# Mutating a nanobody against a DUF2384 domain protein

A helical tyrosine stands out in this binding site, offering a broad aromatic surface near a stretch rich in aspartates. It belongs to a DUF2384 domain-containing protein from a Saprospiraceae bacterium, and the binder is a nanobody. Nothing here has been made or assayed: structures and binding effects alike are computed.

Target: MVSNKQLIAAVEDQDVMRLVDIARKGLLYSTFEVLASYLAFTQNEWSHFLNTTVRTLQRYKKDKKPLPQPISERIIQIQMIYQLGLDVFDDQASFDQWLNMKSIALGGRKPKDLLDSSFGIEVVKDELNRIEYGLFA

Starting nanobody: QVQLVETGGGLVQPGGSLKLSCAASGSTFGIFAMGWYRQAPGKQRELVATMKRSGRTNSEDSVKGRFTISRDNAKNTVYLQMNSLKPEDTAVYYCNARVYGKTTKDYWGQGTQVTVSS

This is the structural model for those sequences.
Amino acid sequence: MVSNKQLIAAVEDQDVMRLVDIARKGLLYSTFEVLASYLAFTQNEWSHFLNTTVRTLQRYKKDKKPLPQPISERIIQIQMIYQLGLDVFDDQASFDQWLNMKSIALGGRKPKDLLDSSFGIEVVKDELNRIEYGLFA
Amino acid sequence: QVQLVETGGGLVQPGGSLKLSCAASGSTFGIFAMGWYRQAPGKQRELVATMKRSGRTNSEDSVKGRFTISRDNAKNTVYLQMNSLKPEDTAVYYCNARVYGKTTKDYWGQGTQVTVSS
Repeated sequence: MVSNKQLIAAVEDQDVMRLVDIARKGLLYSTFEVLASYLAFTQNEWSHFLNTTVRTLQRYKKDKKPLPQPISERIIQIQMIYQLGLDVFDDQASFDQWLNMKSIALGGRKPKDLLDSSFGIEVVKDELNRIEYGLFA
Repeated sequence: QVQLVETGGGLVQPGGSLKLSCAASGSTFGIFAMGWYRQAPGKQRELVATMKRSGRTNSEDSVKGRFTISRDNAKNTVYLQMNSLKPEDTAVYYCNARVYGKTTKDYWGQGTQVTVSS
């Protein structure tokens, strides 16, 4: 089973083939729970991002079964976005604030509200990269 | 949960050089930035230079071109190369590590004295 250190290392190294393998095997709820303890999202927000319910997530915790591939992939995608955000912004509070602010660049949407979709995540990633280029341009 | 140990301070003449080192140990996987602050007698602690996990750096304007932050391959040790040292650089230099979580946590080393004097 994959530890949080191994997952975070694969994300940092952008080791896409390893991340594919991890997602296909599925994350244990315990691995997700440790990861979630470092991120500033509520359990309700997580259920929204993962397109599921808090009750369903608690069932996976109780049964100690791997999370389904789509849920595991979304957890990895959220971790990747968060790592990018922490790189772009000076501190976590600034990035968390940005996630919660409506943005003209995003059509008046909050970046956080786009994290329930792979297309939305790509839009947020593109905006973070644009912010980084603007800081150096 | 994160321990930081600074080394490399000392006495140096104006125009001289020193290299500071800070090793992090413990629960290091949540560190997203490491860096250096300094505190001169009677002054507030101020930022000198930081490095993000990606390698992106930021530094105070007064030290740009003179001080360079770098790190080891494992990304758990940061260095501060200090060149063209001036008496006003005299301070206790503190290593900092920023750890993400529900709230950001800052960890600090004990500090190392740098003295620039004839």

Numbering runs sequentially along each chain, without an antibody numbering scheme. Residues belong to the nanobody unless marked as the target's. Each mutant is built from, and compared with, the best design so far.

## Y100K

In CDR3, Y100 packs against target Y38, L39 and L86 and hydrogen-bonds to target Q79 and Q83. Lysine here is expected to reduce affinity sharply. No reliable binding pose emerges, probably because a flexible, charged chain replaces a ring poorly among hydrophobic neighbors.

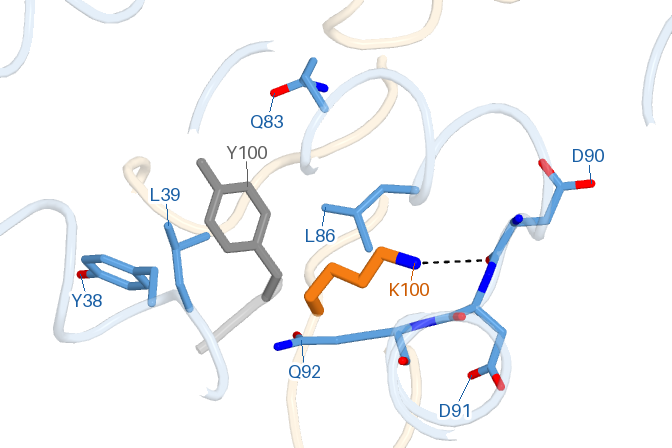
Y100K near target Y38, L39 and L86, with the old side chain gray, the new one orange and target residues blue. The close-ups each come from a single predicted structure, whose polar contacts are dashed; the text goes by what most predictions agree on, which may be fewer bonds.

## F29L + F32A + S54T + G101D

In CDR1, F29 rests on target I8 and Y38, and F32 on target L86 and D91. S54 in CDR2 hydrogen-bonds to target D87, while G101 in CDR3 bonds through its backbone to target Y38 and Q92.

The calculation strongly disfavors this mutant and leaves its placement uncertain. Losing aromatic surface or adding an acid near the target's aspartates could each contribute.

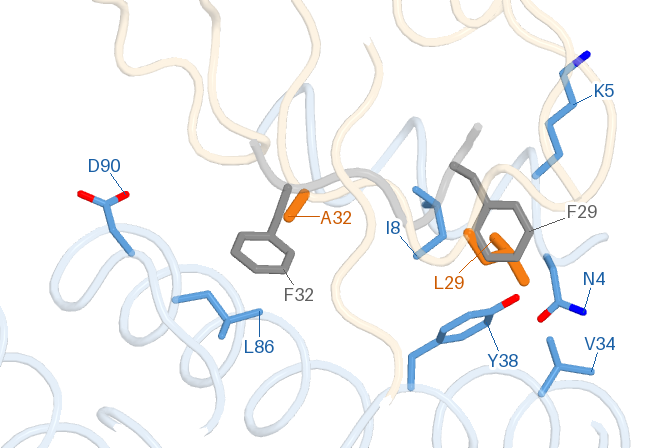
F29L and F32A near target I8, Y38 and L86.

## K102L

K102 in CDR3 lies against target S37 and hydrogen-bonds to the backbone of target A36, L39 and F41. Leucine is predicted to be harmful, and the complex is not modelled with confidence. A hydrophobic side chain may sit badly beside these polar backbone groups.

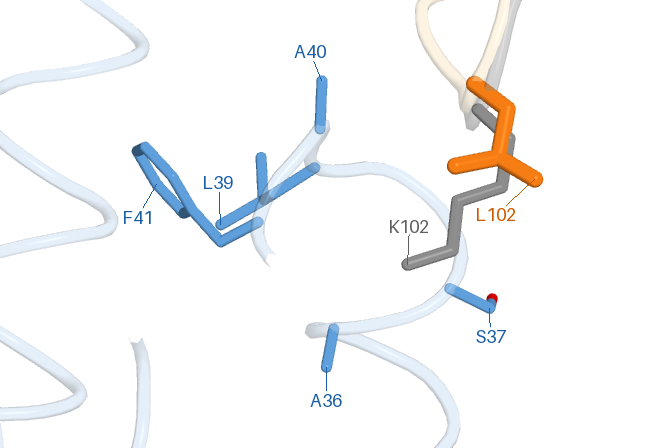
K102L near target A36, S37, L39 and F41.

## K52N

From CDR2, K52 hydrogen-bonds to the backbone of target L86, D87 and F89. The asparagine mutant underperforms badly in silico, with no dependable pose. Short and neutral, asparagine probably cannot replace an ammonium group that reaches several carbonyl oxygens at once.

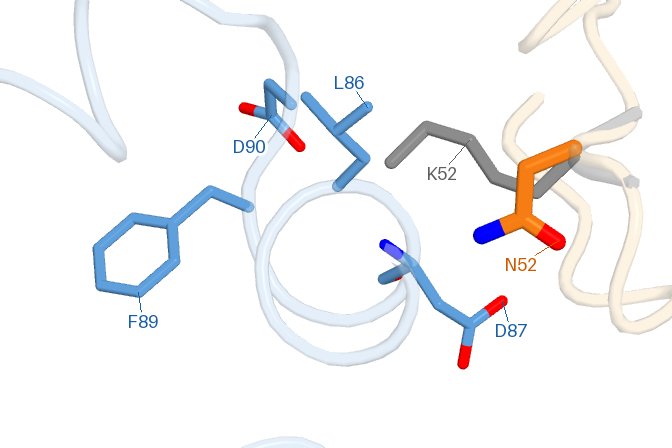
K52N, overlaid on the earlier design's pose, near target L86, D87 and F89.

## F29N

This mutation exchanges the ring on target I8 and Y38 for a small amide. It is expected to reduce affinity, and the docking becomes uncertain. That patch likely prefers a nonpolar partner.

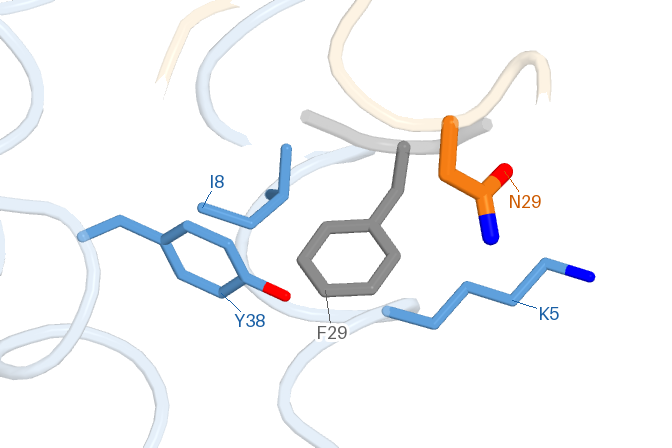
F29N near target K5, I8 and Y38.

## K102S

Serine replaces the lysine that bonds to the backbone of target A36, L39 and F41. The change is predicted to be harmless but brings no gain, so K102 stays. S102 only grazes target S37, Y38 and A40. The lysine's hydrogen bonds thus seem dispensable, suggesting that leucine's problem is its hydrophobic bulk.

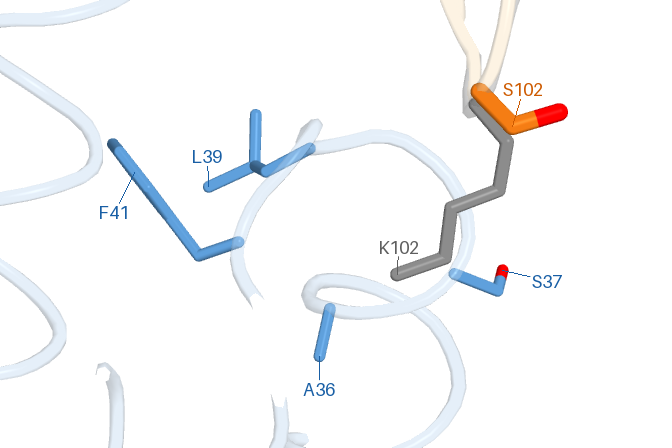
K102S near target A36, S37, L39 and F41.

## Y100H

Histidine takes over from the tyrosine that touches target Y38, L39, L86, Q79 and Q83. It is expected to enhance affinity greatly, and this mutant becomes the best design so far.

H100 gives up the glutamine bonds but still packs on target Y38 and L86, and adds a hydrogen bond to the backbone of target Y38. The backbones of S54 and T104 also gain bonds to target D87 and Q92, respectively. A smaller ring may let the loops settle better while keeping a flat face that lysine lacks.

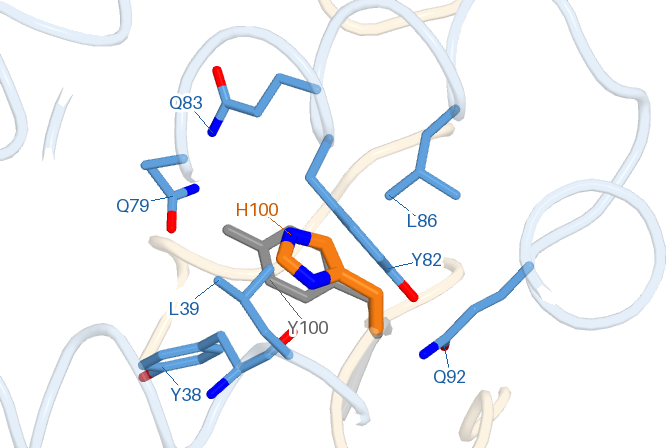
Y100H near target Y38, L39, Q79, Q83 and L86.

## F32Y + T104P

F32 now packs on target L86, and T104 in CDR3 hydrogen-bonds to target Q92. The pair is favored by the calculation, and both mutations carry forward.

Y32 contacts target L86 and D91 and bonds to the backbone of target Q92, while P104 packs against that glutamine. R98 gains a bond to the backbone of target D90, although F29 and S54 lose some packing. The new hydroxyl or a stiffer CDR3 could explain the gain.

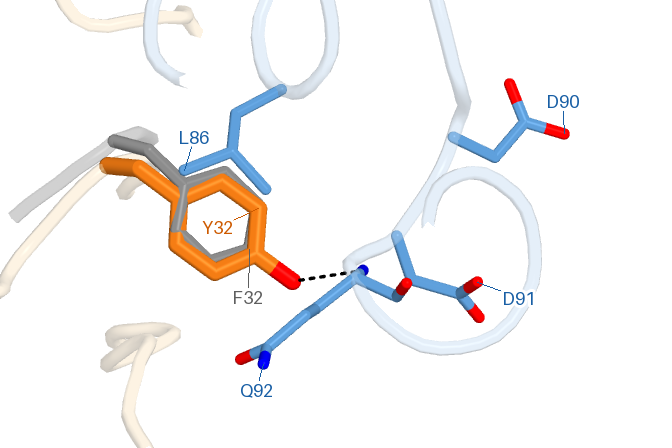
F32Y near target L86, D91 and Q92.

## Y32F + R56G

Y32 packs on target L86 and D91 and bonds to the backbone of target Q92; R56 in CDR2 now only brushes target D87, V88, E132 and L135. Together the mutations are predicted to be very harmful, and no convincing pose is found. The missing hydroxyl, the lost charge and a looser CDR2 are all possible causes.

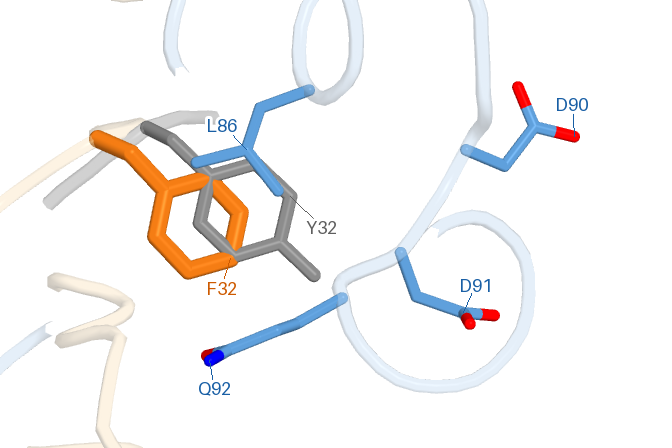
Y32F near target L86, D91 and Q92.

## F29I + R56W

F29 covers target I8 and Y38, and R56 makes glancing contact around target D87 and E132. This mutant falls far behind in silico and lacks a trustworthy pose. Tryptophan may be ill-suited to acidic neighbors, but its effect cannot be separated from isoleucine's.

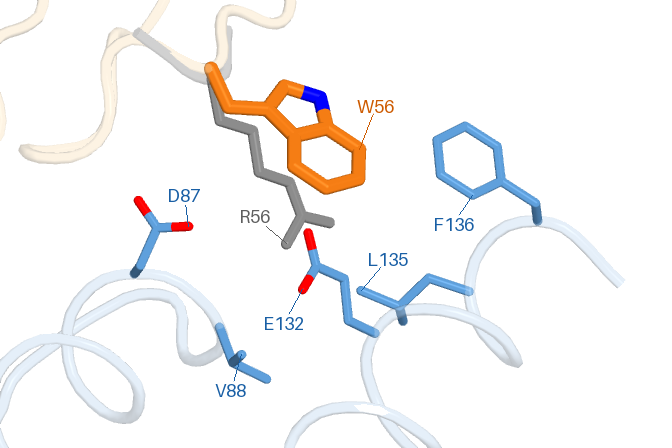
R56W, overlaid on the earlier design's pose, near target D87, V88, E132 and L135.

## Y32F + G101H

Both Y32 and the backbone of G101 hydrogen-bond to target Q92. A large drop in affinity is expected from this pair.

F32 retains its packing but loses the hydrogen bond. H101 keeps its backbone bond and packs on target Y38, R56 gains contact with target E132, and K102 loses its bond to target F41. Both mutants containing Y32F fare poorly, hinting that the hydroxyl matters, though neither isolates it.

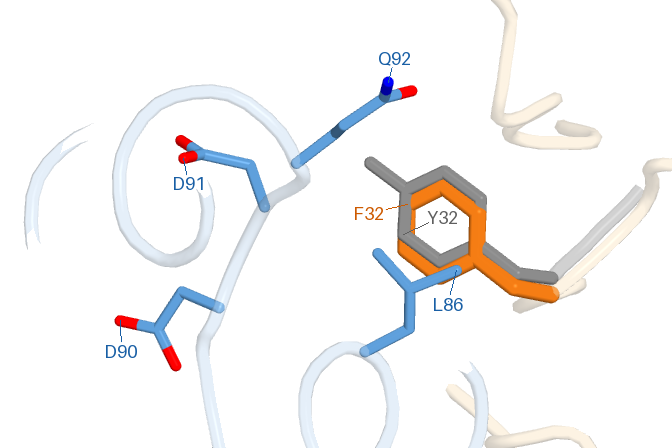
Y32F near target L86, D90, D91 and Q92.

## F29V + G30R + A33K + R56K

In CDR1, F29 packs on target I8 and Y38, G30 skims target Y38, and A33 has no lasting contact. R56 lies loosely by target D87 and E132. The combination outperforms the best design so far in silico, and all four mutations are kept.

V29 packs on target K5, I8 and Y38, R30 leans on target Y38, and K33 bonds to the backbone of target D90. K56 forms salt bridges with target D87 and E132. Meanwhile, K52 and R98 lose their bonds to the backbone of target L86 and D90, respectively. Better pairing with the acidic surface plausibly helps, but no single mutation can be credited.

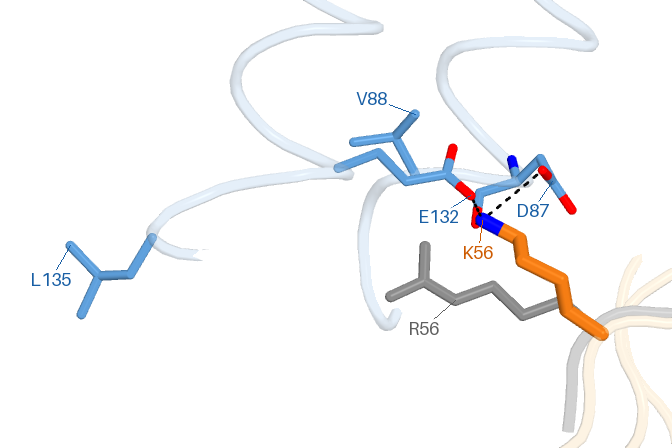
R56K near target D87, V88, E132 and L135.

## V29F + H100Y + K102I + P104E

V29 and H100 both pack on target Y38, K102 bonds to the backbone of target F41, and P104 rests on target Q92. This set is heavily disfavored by the calculation, with no clear binding mode. Undoing Y100H is a likely contributor, and isoleucine may share leucine's difficulty at position 102.

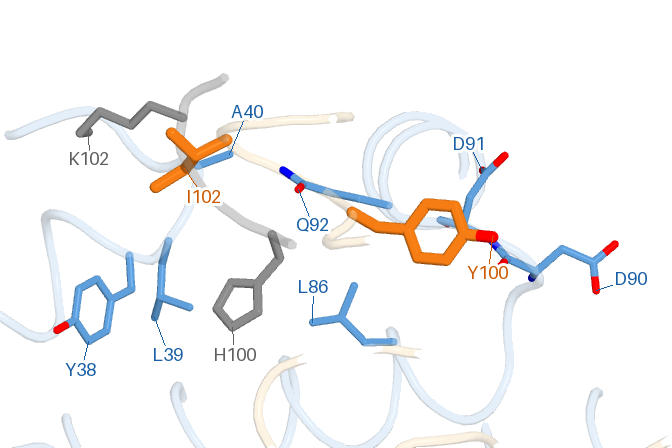
K102I and H100Y, overlaid on the earlier design's pose, near target Y38, L39, A40 and L86.

## Y32I + K56N + V99N + H100Y

Y32 and H100 pack on target L86, K56 pairs with target D87 and E132, and V99 in CDR3 scarcely meets target Q92. Predicted affinity falls steeply, and the nanobody cannot be placed reliably. The mutant gives up the tyrosine hydroxyl, the K56 charge and the histidine together, so the cost may be shared.

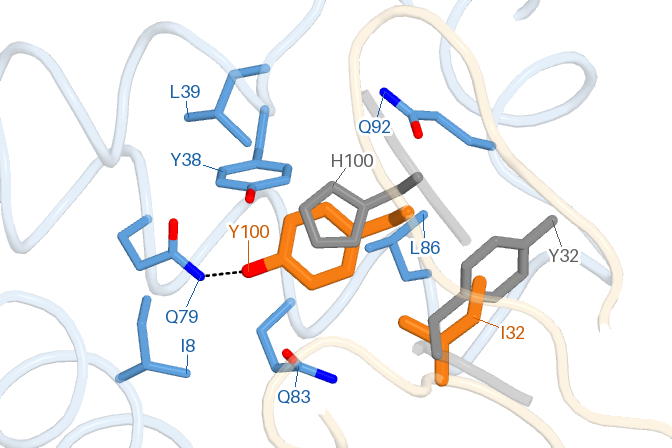
H100Y and Y32I near target Y38, L39, L86 and Q92.

## K52W

K52 packs on target D87 and bonds to the backbone of target D87 and F89. Tryptophan is predicted to be severely harmful. W52 still touches target D87 but loses the hydrogen bonds. Although S54 gains some packing, salt bridges disappear between K56 and target D87 and between framework K75 and target E12. As with asparagine, the missing ammonium group is the likely cause.

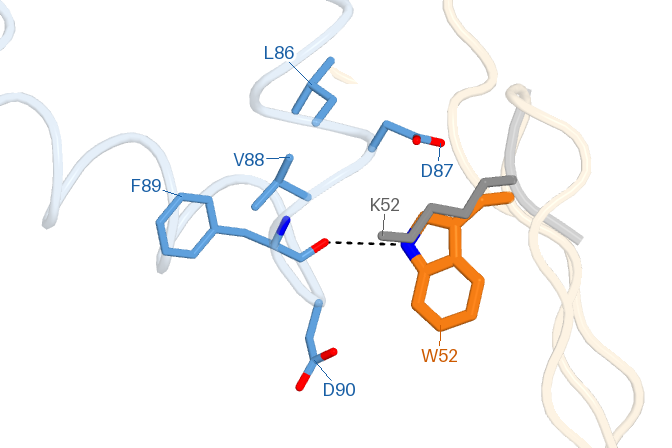
K52W near target L86, D87, V88 and F89.

## The best design overall

The best design carries F29V + G30R + F32Y + A33K + R56K + Y100H + T104P. It far outperforms the starting nanobody in silico, with a confidently modelled interface.

Final nanobody: QVQLVETGGGLVQPGGSLKLSCAASGSTVRIYKMGWYRQAPGKQRELVATMKRSGKTNSEDSVKGRFTISRDNAKNTVYLQMNSLKPEDTAVYYCNARVHGKTPKDYWGQGTQVTVSS

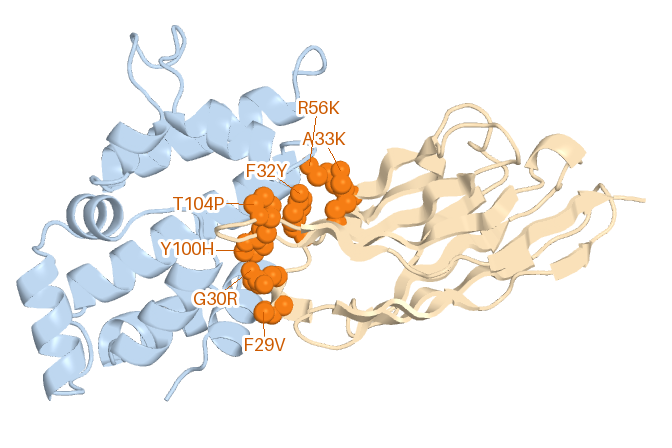
The final complex, with the target pale blue, the nanobody pale orange and side chains that differ from the start as orange spheres.

## What this target wants

The predictions point most clearly to positions 100 and 52. At 100 they favor histidine, a compact ring that packs on target Y38 and L86 and bonds to the backbone, over tyrosine or lysine. At 52 they favor lysine facing the backbone of target D87 and F89, over asparagine or tryptophan.

Around these, the favored design presents positive side chains to the target's acids: K56 to target D87 and E132, R53 and K75 to target E12, and R98 to target D91. It also places a nonpolar residue at 29 against target I8 and Y38, and tyrosine at 32 to reach the backbone of target Q92. Support for V29, R30, Y32, K33, K56 and P104 comes only from combinations.

The predictions argue against asparagine at 29 and leucine at 102, where lysine or serine serves equally well. More tentatively, they favor keeping glycine at 101, the hydroxyl at 32 and the positive charge at 56.